Our target is an archaeal RNA-binding protein of the YhbY family, or possibly one domain of it.

Here is its sequence: MENLRKRLNTSKPSVRIGKAGTDNIIEEIKRQLEDNGLIKIRVLKAARSERSTGEIAKEVADATNSEIIQIVGNSFGLLRRRRSLHTR

The site spans the N-terminal helix, the end of a second helix with the strand that follows, and the arginine-rich tail. The binder is an antibody Fv, with heavy and light chains I'll call HC and LC.

We start from this design: VH: QVQLVQSGAEVKKPGSSVKVSCKASGGSIVGNYIGWVRQAPGQGLEWVGSVDVFDGKTNYARKFQGRVTITADKSSNIAYMELTSLRFEDTAVYYCARLMVKYDNAEDKVRLKGINVWGQGTTVTVSS VL: QSALTQPPSASGSPGQSVTISCTGTYNDVGYGDYVSWYQQHAGKVPKLMIFEVDRRRSGVPDRFSGSKSGNTASLTVSGLQAEDEADYYCSSYDYSTGNLVFGGGTKLTVL

Numbering runs sequentially along each chain, without an antibody numbering scheme. Binder residues carry HC or LC, and unlabelled ones are the target's. At the outset, HC CDR2 meets R7, HC CDR3 stretches across E34 to L38 and on to R82, and LC CDR2 faces E34, R80 and R83.

Every structure and binding outcome here is computed rather than measured. Each round alters the reference, meaning the best design so far.

We begin with HC V30N and HC N116Y. In silico, affinity declines relative to the reference. HC V30 in CDR1 rested against L38, and HC N116 in CDR3 hydrogen-bonded to D35. The variant has no reliable pose, so we cannot tell what replaces those contacts.

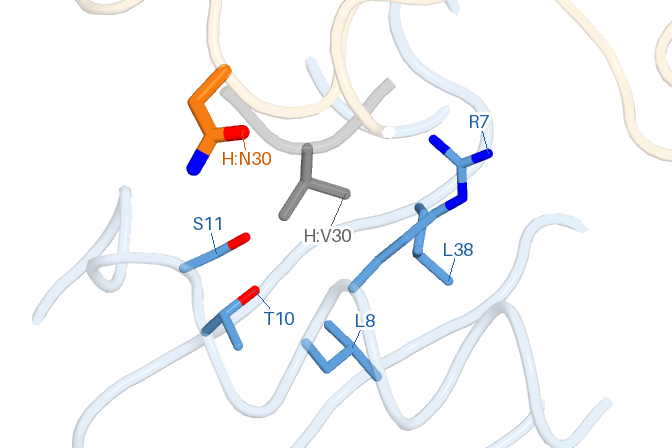
HC V30N overlaid on the earlier pose near target L38, with the old side chain gray, the new orange and target residues blue. These views use one predicted model apiece and draw its polar contacts as dashes; the text counts only contacts that most of the models share.

Introducing HC N116R and LC D54E lowers predicted affinity. Arginine might seem a natural partner for D35, and glutamate keeps the charge that LC D54 offered R83. Both side chains are longer, though, which may matter. The pose is too uncertain to say.

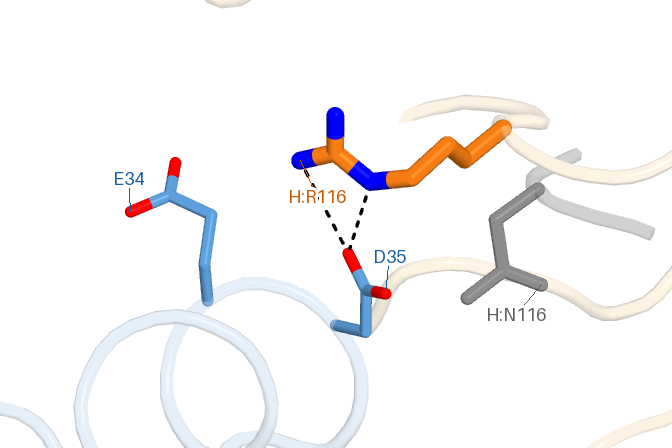
HC N116R beside target E34 and D35.

Following HC L99D, HC D104V and HC N116S, the complex is predicted to be less stable. These CDR3 changes put an acid where leucine grazed the acidic D35, remove the charge paired with R82, and shorten D35's hydrogen-bond partner. Any could hurt, and no dependable pose helps us choose.

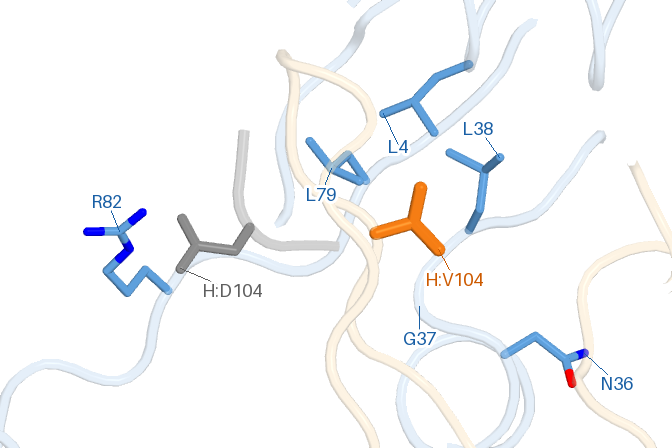
HC D104V overlaid on the earlier pose near target L38, L79 and R82.

If we make HC S28G, HC D52F and LC R55I, binding is likely to be poorer. The serine made little contact, but HC D52 formed a salt bridge with R7, and LC R55 with E34. Hydrophobic replacements cannot supply those pairings, although the new pose remains unresolved.

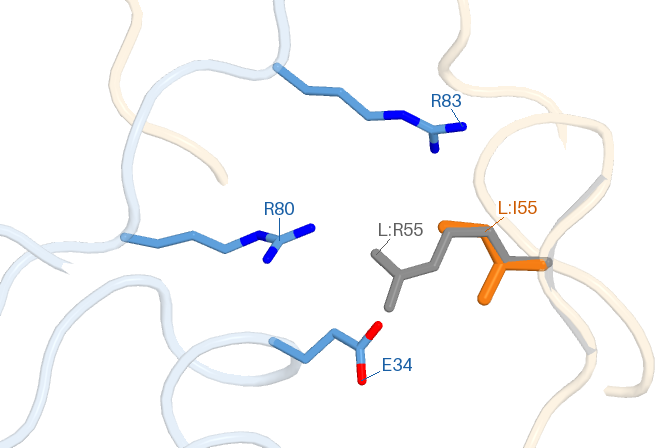
LC R55I overlaid on the earlier pose near target E34, R80 and R83.

Next come HC I29V, HC K102Y and HC Y103F. Computed affinity improves greatly, and this becomes the reference. HC V29 gains contact with N36. HC Y102 lies against R82, where the lysine lay against R80, plausibly easing repulsion from the basic tail. HC F103 stays with L4, G37 and L38, trading L79 for R7. A ring without a hydroxyl may suit this leucine-rich patch, but the changes share the credit.

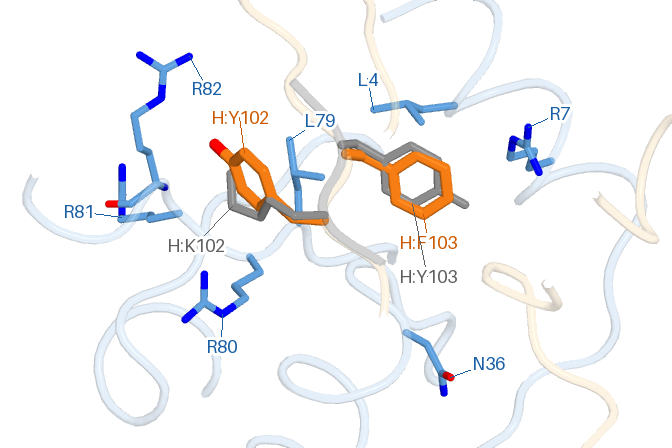
HC Y103F and HC K102Y among target L4, R7, L79 and R80 to R82.

Introducing HC G31H, HC V101I and HC N116F reduces the modelled affinity. The histidine only brushes the target. HC I101 keeps a backbone hydrogen bond to D35 but loses the one to G37, along with its N36 contact. HC F116 touches D35 but cannot hydrogen-bond to it, so lost polar contacts are a reasonable suspect.

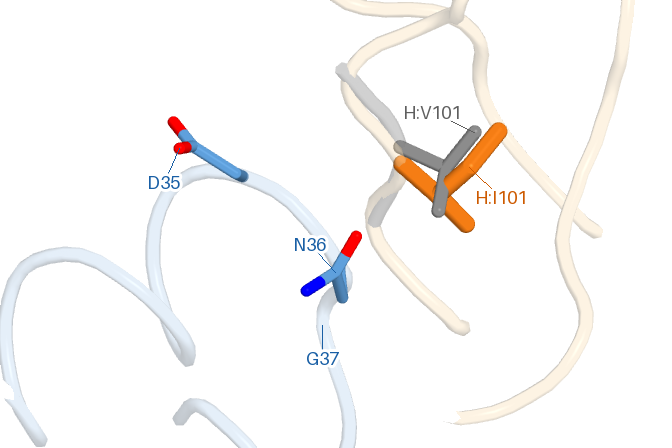
HC V101I beside target D35, N36 and G37.

Following HC V29D and HC G31N, the complex is predicted to be about equally stable, so the reference stays. HC D29 adds hydrogen bonds with S11 and the K12 backbone, and HC N31 with the N36 backbone. Meanwhile HC V101 loses its hold on N36 and G37, perhaps cancelling the gain.

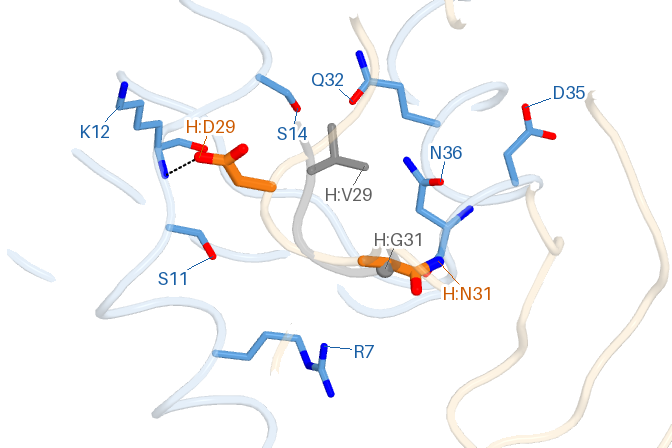
HC V29D and HC G31N near target S11, K12 and N36.

With HC V30P, HC Y33R and HC D52N, binding is likely to be much poorer. The proline retains L38 and adds S11. But HC N52 gives up the salt bridge to R7, and HC R33, with no stable partner, replaces a ring that grazed R7. Losing an acid and adding a base near that arginine could explain the drop.

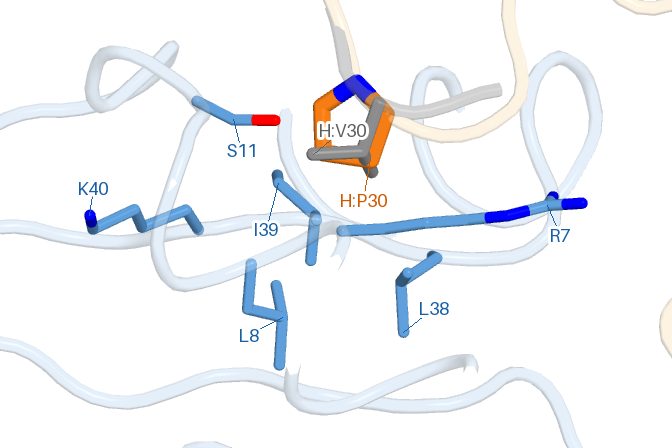
HC V30P near target S11 and L38.

Now take LC E52H and LC R55N. In silico, affinity is on par with the reference. LC 52 loses its salt bridges to R80 and R83, and LC 55 its bridge to E34. Each original residue also sat near a like charge, E34 and R80 respectively, so attraction and repulsion may disappear together.

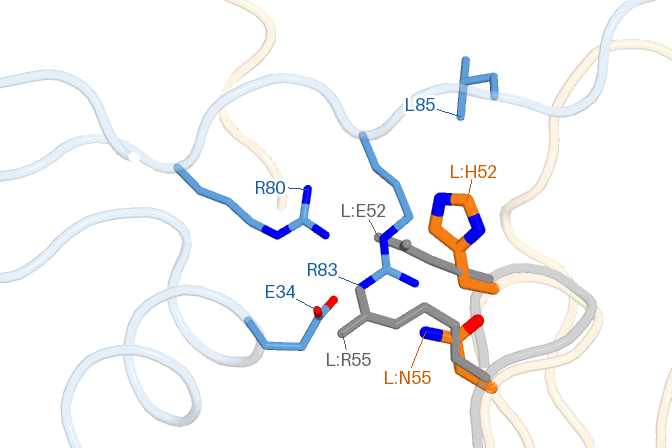
LC E52H and LC R55N facing target E34, R80 and R83.

Introducing HC V101Y and LC R55M lowers predicted affinity. The tyrosine preserves the backbone bonds to D35 and G37, while the methionine touches R83 but cannot pair with E34. Elsewhere, HC M100 leaves E34 and HC N105 leaves M1. Since LC R55 was just replaced without a net cost, I suspect the bulky tyrosine, though it isn't tested alone.

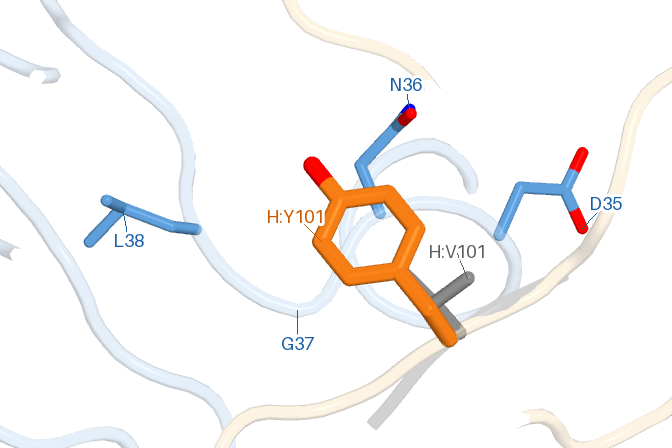
HC V101Y along target D35 to L38.

Following HC Y33H and HC F54L, modelled stability is essentially unchanged. The histidine skims R7 as the tyrosine did. The leucine keeps R7 but lets go of K6, and HC D55 forms a salt bridge with R7. An aromatic ring at HC 54 seems dispensable in this setting.

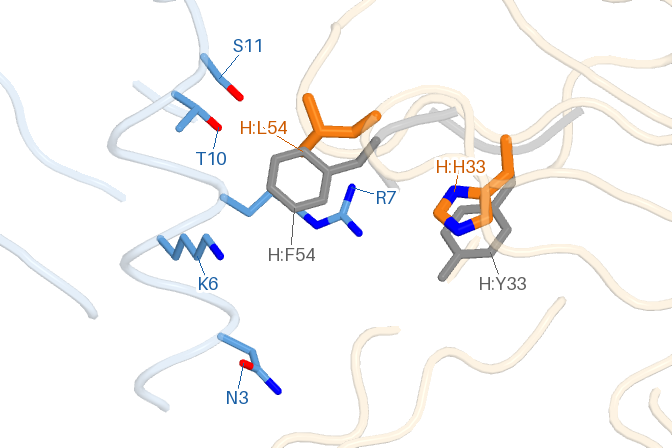
HC F54L and HC Y33H near target K6 and R7.

If we make HC Y102F and LC D54P, binding is likely to be comparable. HC F102 lies along R80, R81 and R82, suggesting that the ring matters more than the hydroxyl. LC P54 and LC E52 both lose their pairing with R83, at no evident net cost.

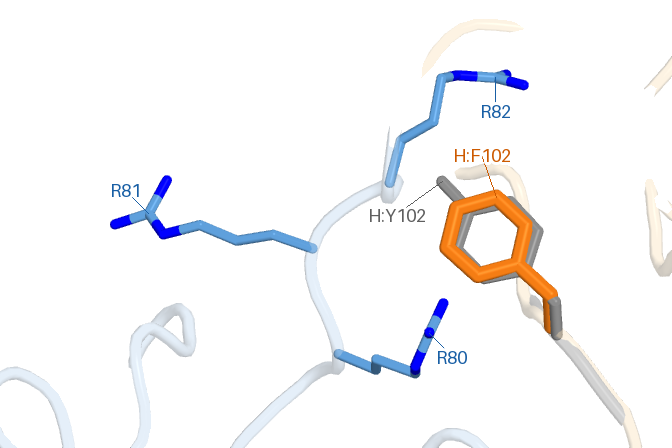
HC Y102F against target R80, R81 and R82.

We turn to HC V101P and HC K113E. Computed affinity improves, and both changes enter the reference. HC K113 paired with E34 but sat near the positive R80, whereas glutamate forms salt bridges with R80 and R82. The proline keeps N36 but gives up the backbone bonds to D35 and G37. The charge reversal is the easier explanation, though proline may also stiffen the loop.

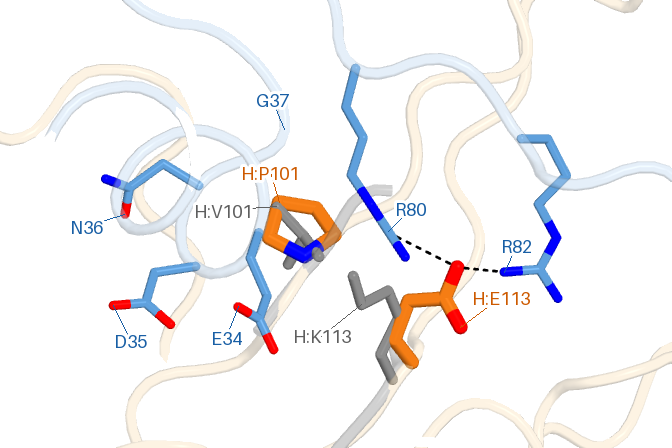
HC V101P and HC K113E with target E34 to G37, R80 and R82.

Introducing HC N105D and LC Y34F sharply lowers predicted affinity. HC N105 hydrogen-bonded to the M1 backbone and nestled against L4 and L79. The aspartate instead touches R81, the pose shifts, and HC P101 and HC Y102 lose their partners. LC F34 still meets R82, so I suspect that a charge fits poorly beside those leucines.

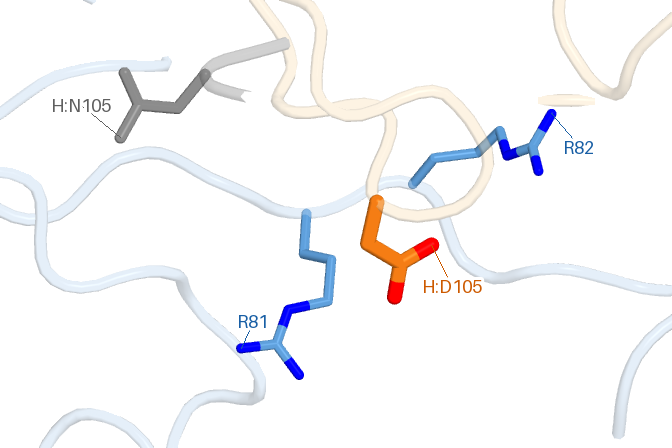
HC N105D near target R81 and R82, with the old binder overlaid on the new pose.

Following HC V29I and HC Y102K, which restore two starting residues, the complex is predicted to be less stable. The isoleucine picks up S11. The lysine brings positive charge close to R80, and HC E113, LC Y34 and LC E52 lose contacts with R82. This supports a neutral ring at HC 102, without isolating it.

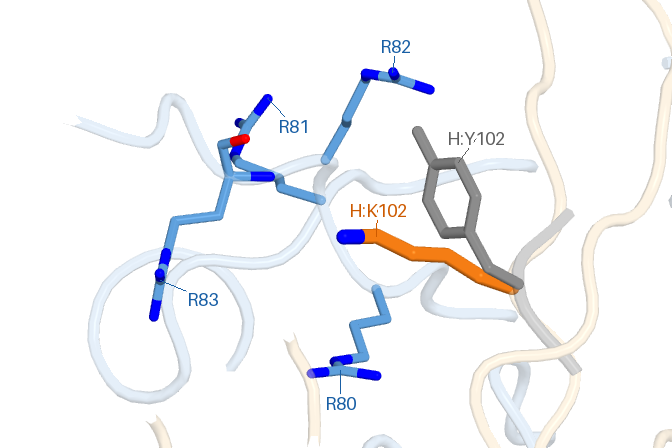
HC Y102K beside target R80 to R83.

With HC S28L, LC D54T and LC R55V, binding is likely to be similar. HC 28 contributes little contact either way. The threonine forfeits salt bridges to R83 and R88, while the valine leaves R83 and removes a positive charge near R80. These LC CDR2 positions again look tolerant.

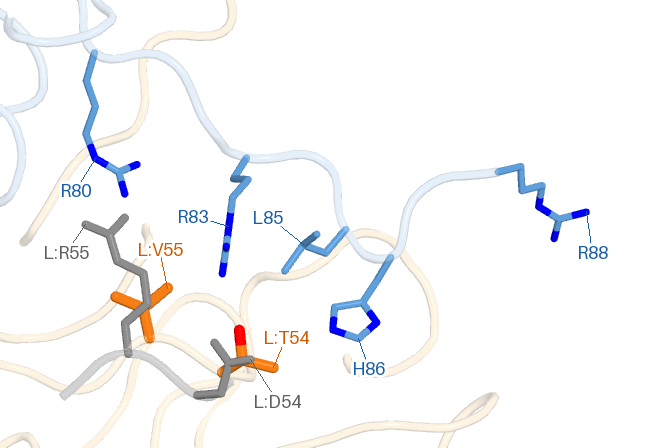
LC D54T and LC R55V near target R80, R83 and R88.

Next are HC Y33F and HC A106P. In silico, affinity improves, and we carry both forward. HC F33 loses the tyrosine's hydrogen bond to R7, and HC 106 has no lasting target contact before or after. The contacts don't explain this gain, though proline might help preorganize CDR3.

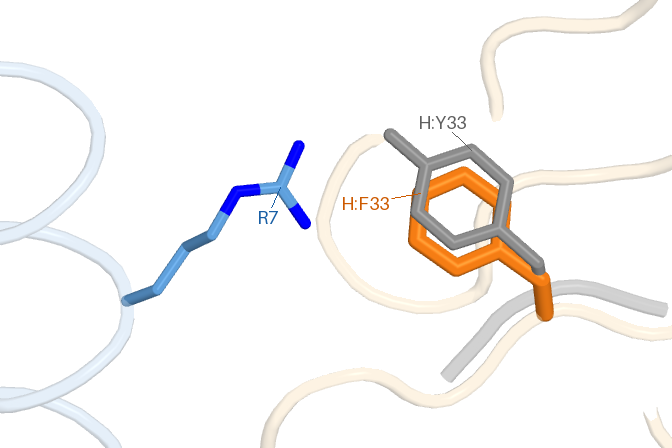
HC Y33F beside target R7.

Introducing HC F54K, LC Y34H and LC E52D lowers the expected affinity. The lysine gains hydrogen bonds with T10 and S11, but loses K6 and puts a positive charge against R7. The histidine preserves the R82 contacts. The shorter LC D52 loses the salt bridges to R80 and R83. Repulsion or lost reach could be responsible.

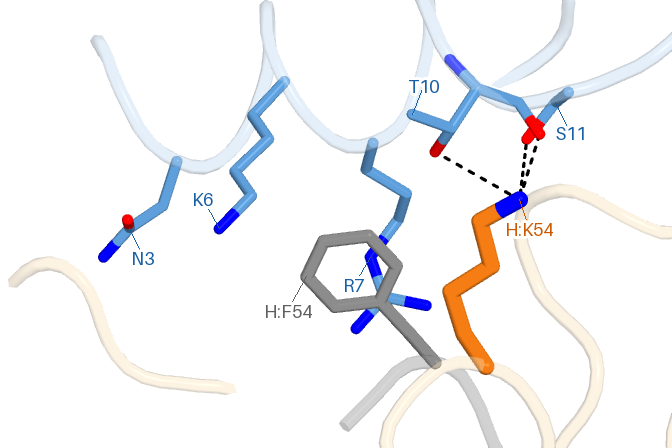
HC F54K near target K6, R7, T10 and S11.

The best design, then, comes from round seventeen. It carries HC I29V, Y33F, V101P, K102Y, Y103F, A106P and K113E, with LC unchanged. It is predicted to bind far better than the start, with a confidently modelled interface.

Here is its sequence: VH: QVQLVQSGAEVKKPGSSVKVSCKASGGSVVGNFIGWVRQAPGQGLEWVGSVDVFDGKTNYARKFQGRVTITADKSSNIAYMELTSLRFEDTAVYYCARLMPYFDNPEDKVRLEGINVWGQGTTVTVSS VL: QSALTQPPSASGSPGQSVTISCTGTYNDVGYGDYVSWYQQHAGKVPKLMIFEVDRRRSGVPDRFSGSKSGNTASLTVSGLQAEDEADYYCSSYDYSTGNLVFGGGTKLTVL

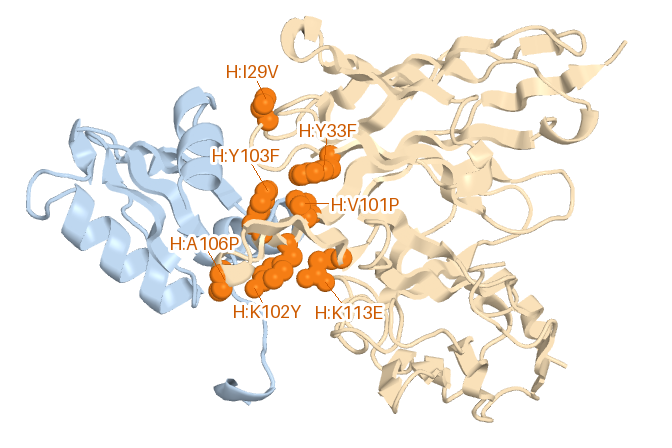
The final complex, with the target pale blue, the binder pale orange and side chains that differ from the start as orange spheres.

So what does this target want? Bearing in mind that no change was tested alone, the predictions favor an interface built around HC CDR3. They favor phenylalanine at HC 103 against L4, L38 and L79, with neutral asparagine at HC 105 nearby. For the arginine-rich tail, they favor an aromatic ring at HC 102 and an acid at HC 113, supported by LC Y34 and LC E52.

They also favor keeping aspartate at HC 52 for R7, a hydrophobic residue at HC 54, and asparagine at HC 116 for D35. Proline at HC 101 and HC 106 and phenylalanine at HC 33 accompany gains whose cause is less clear, while LC 54 and LC 55 allow some freedom.

They disfavor added positive charge near R7 or R80, an acid at HC 105, and larger side chains at HC 101. Extra hydrogen bonds alone do not ensure better predicted binding, so look first at how charge and shape match the target.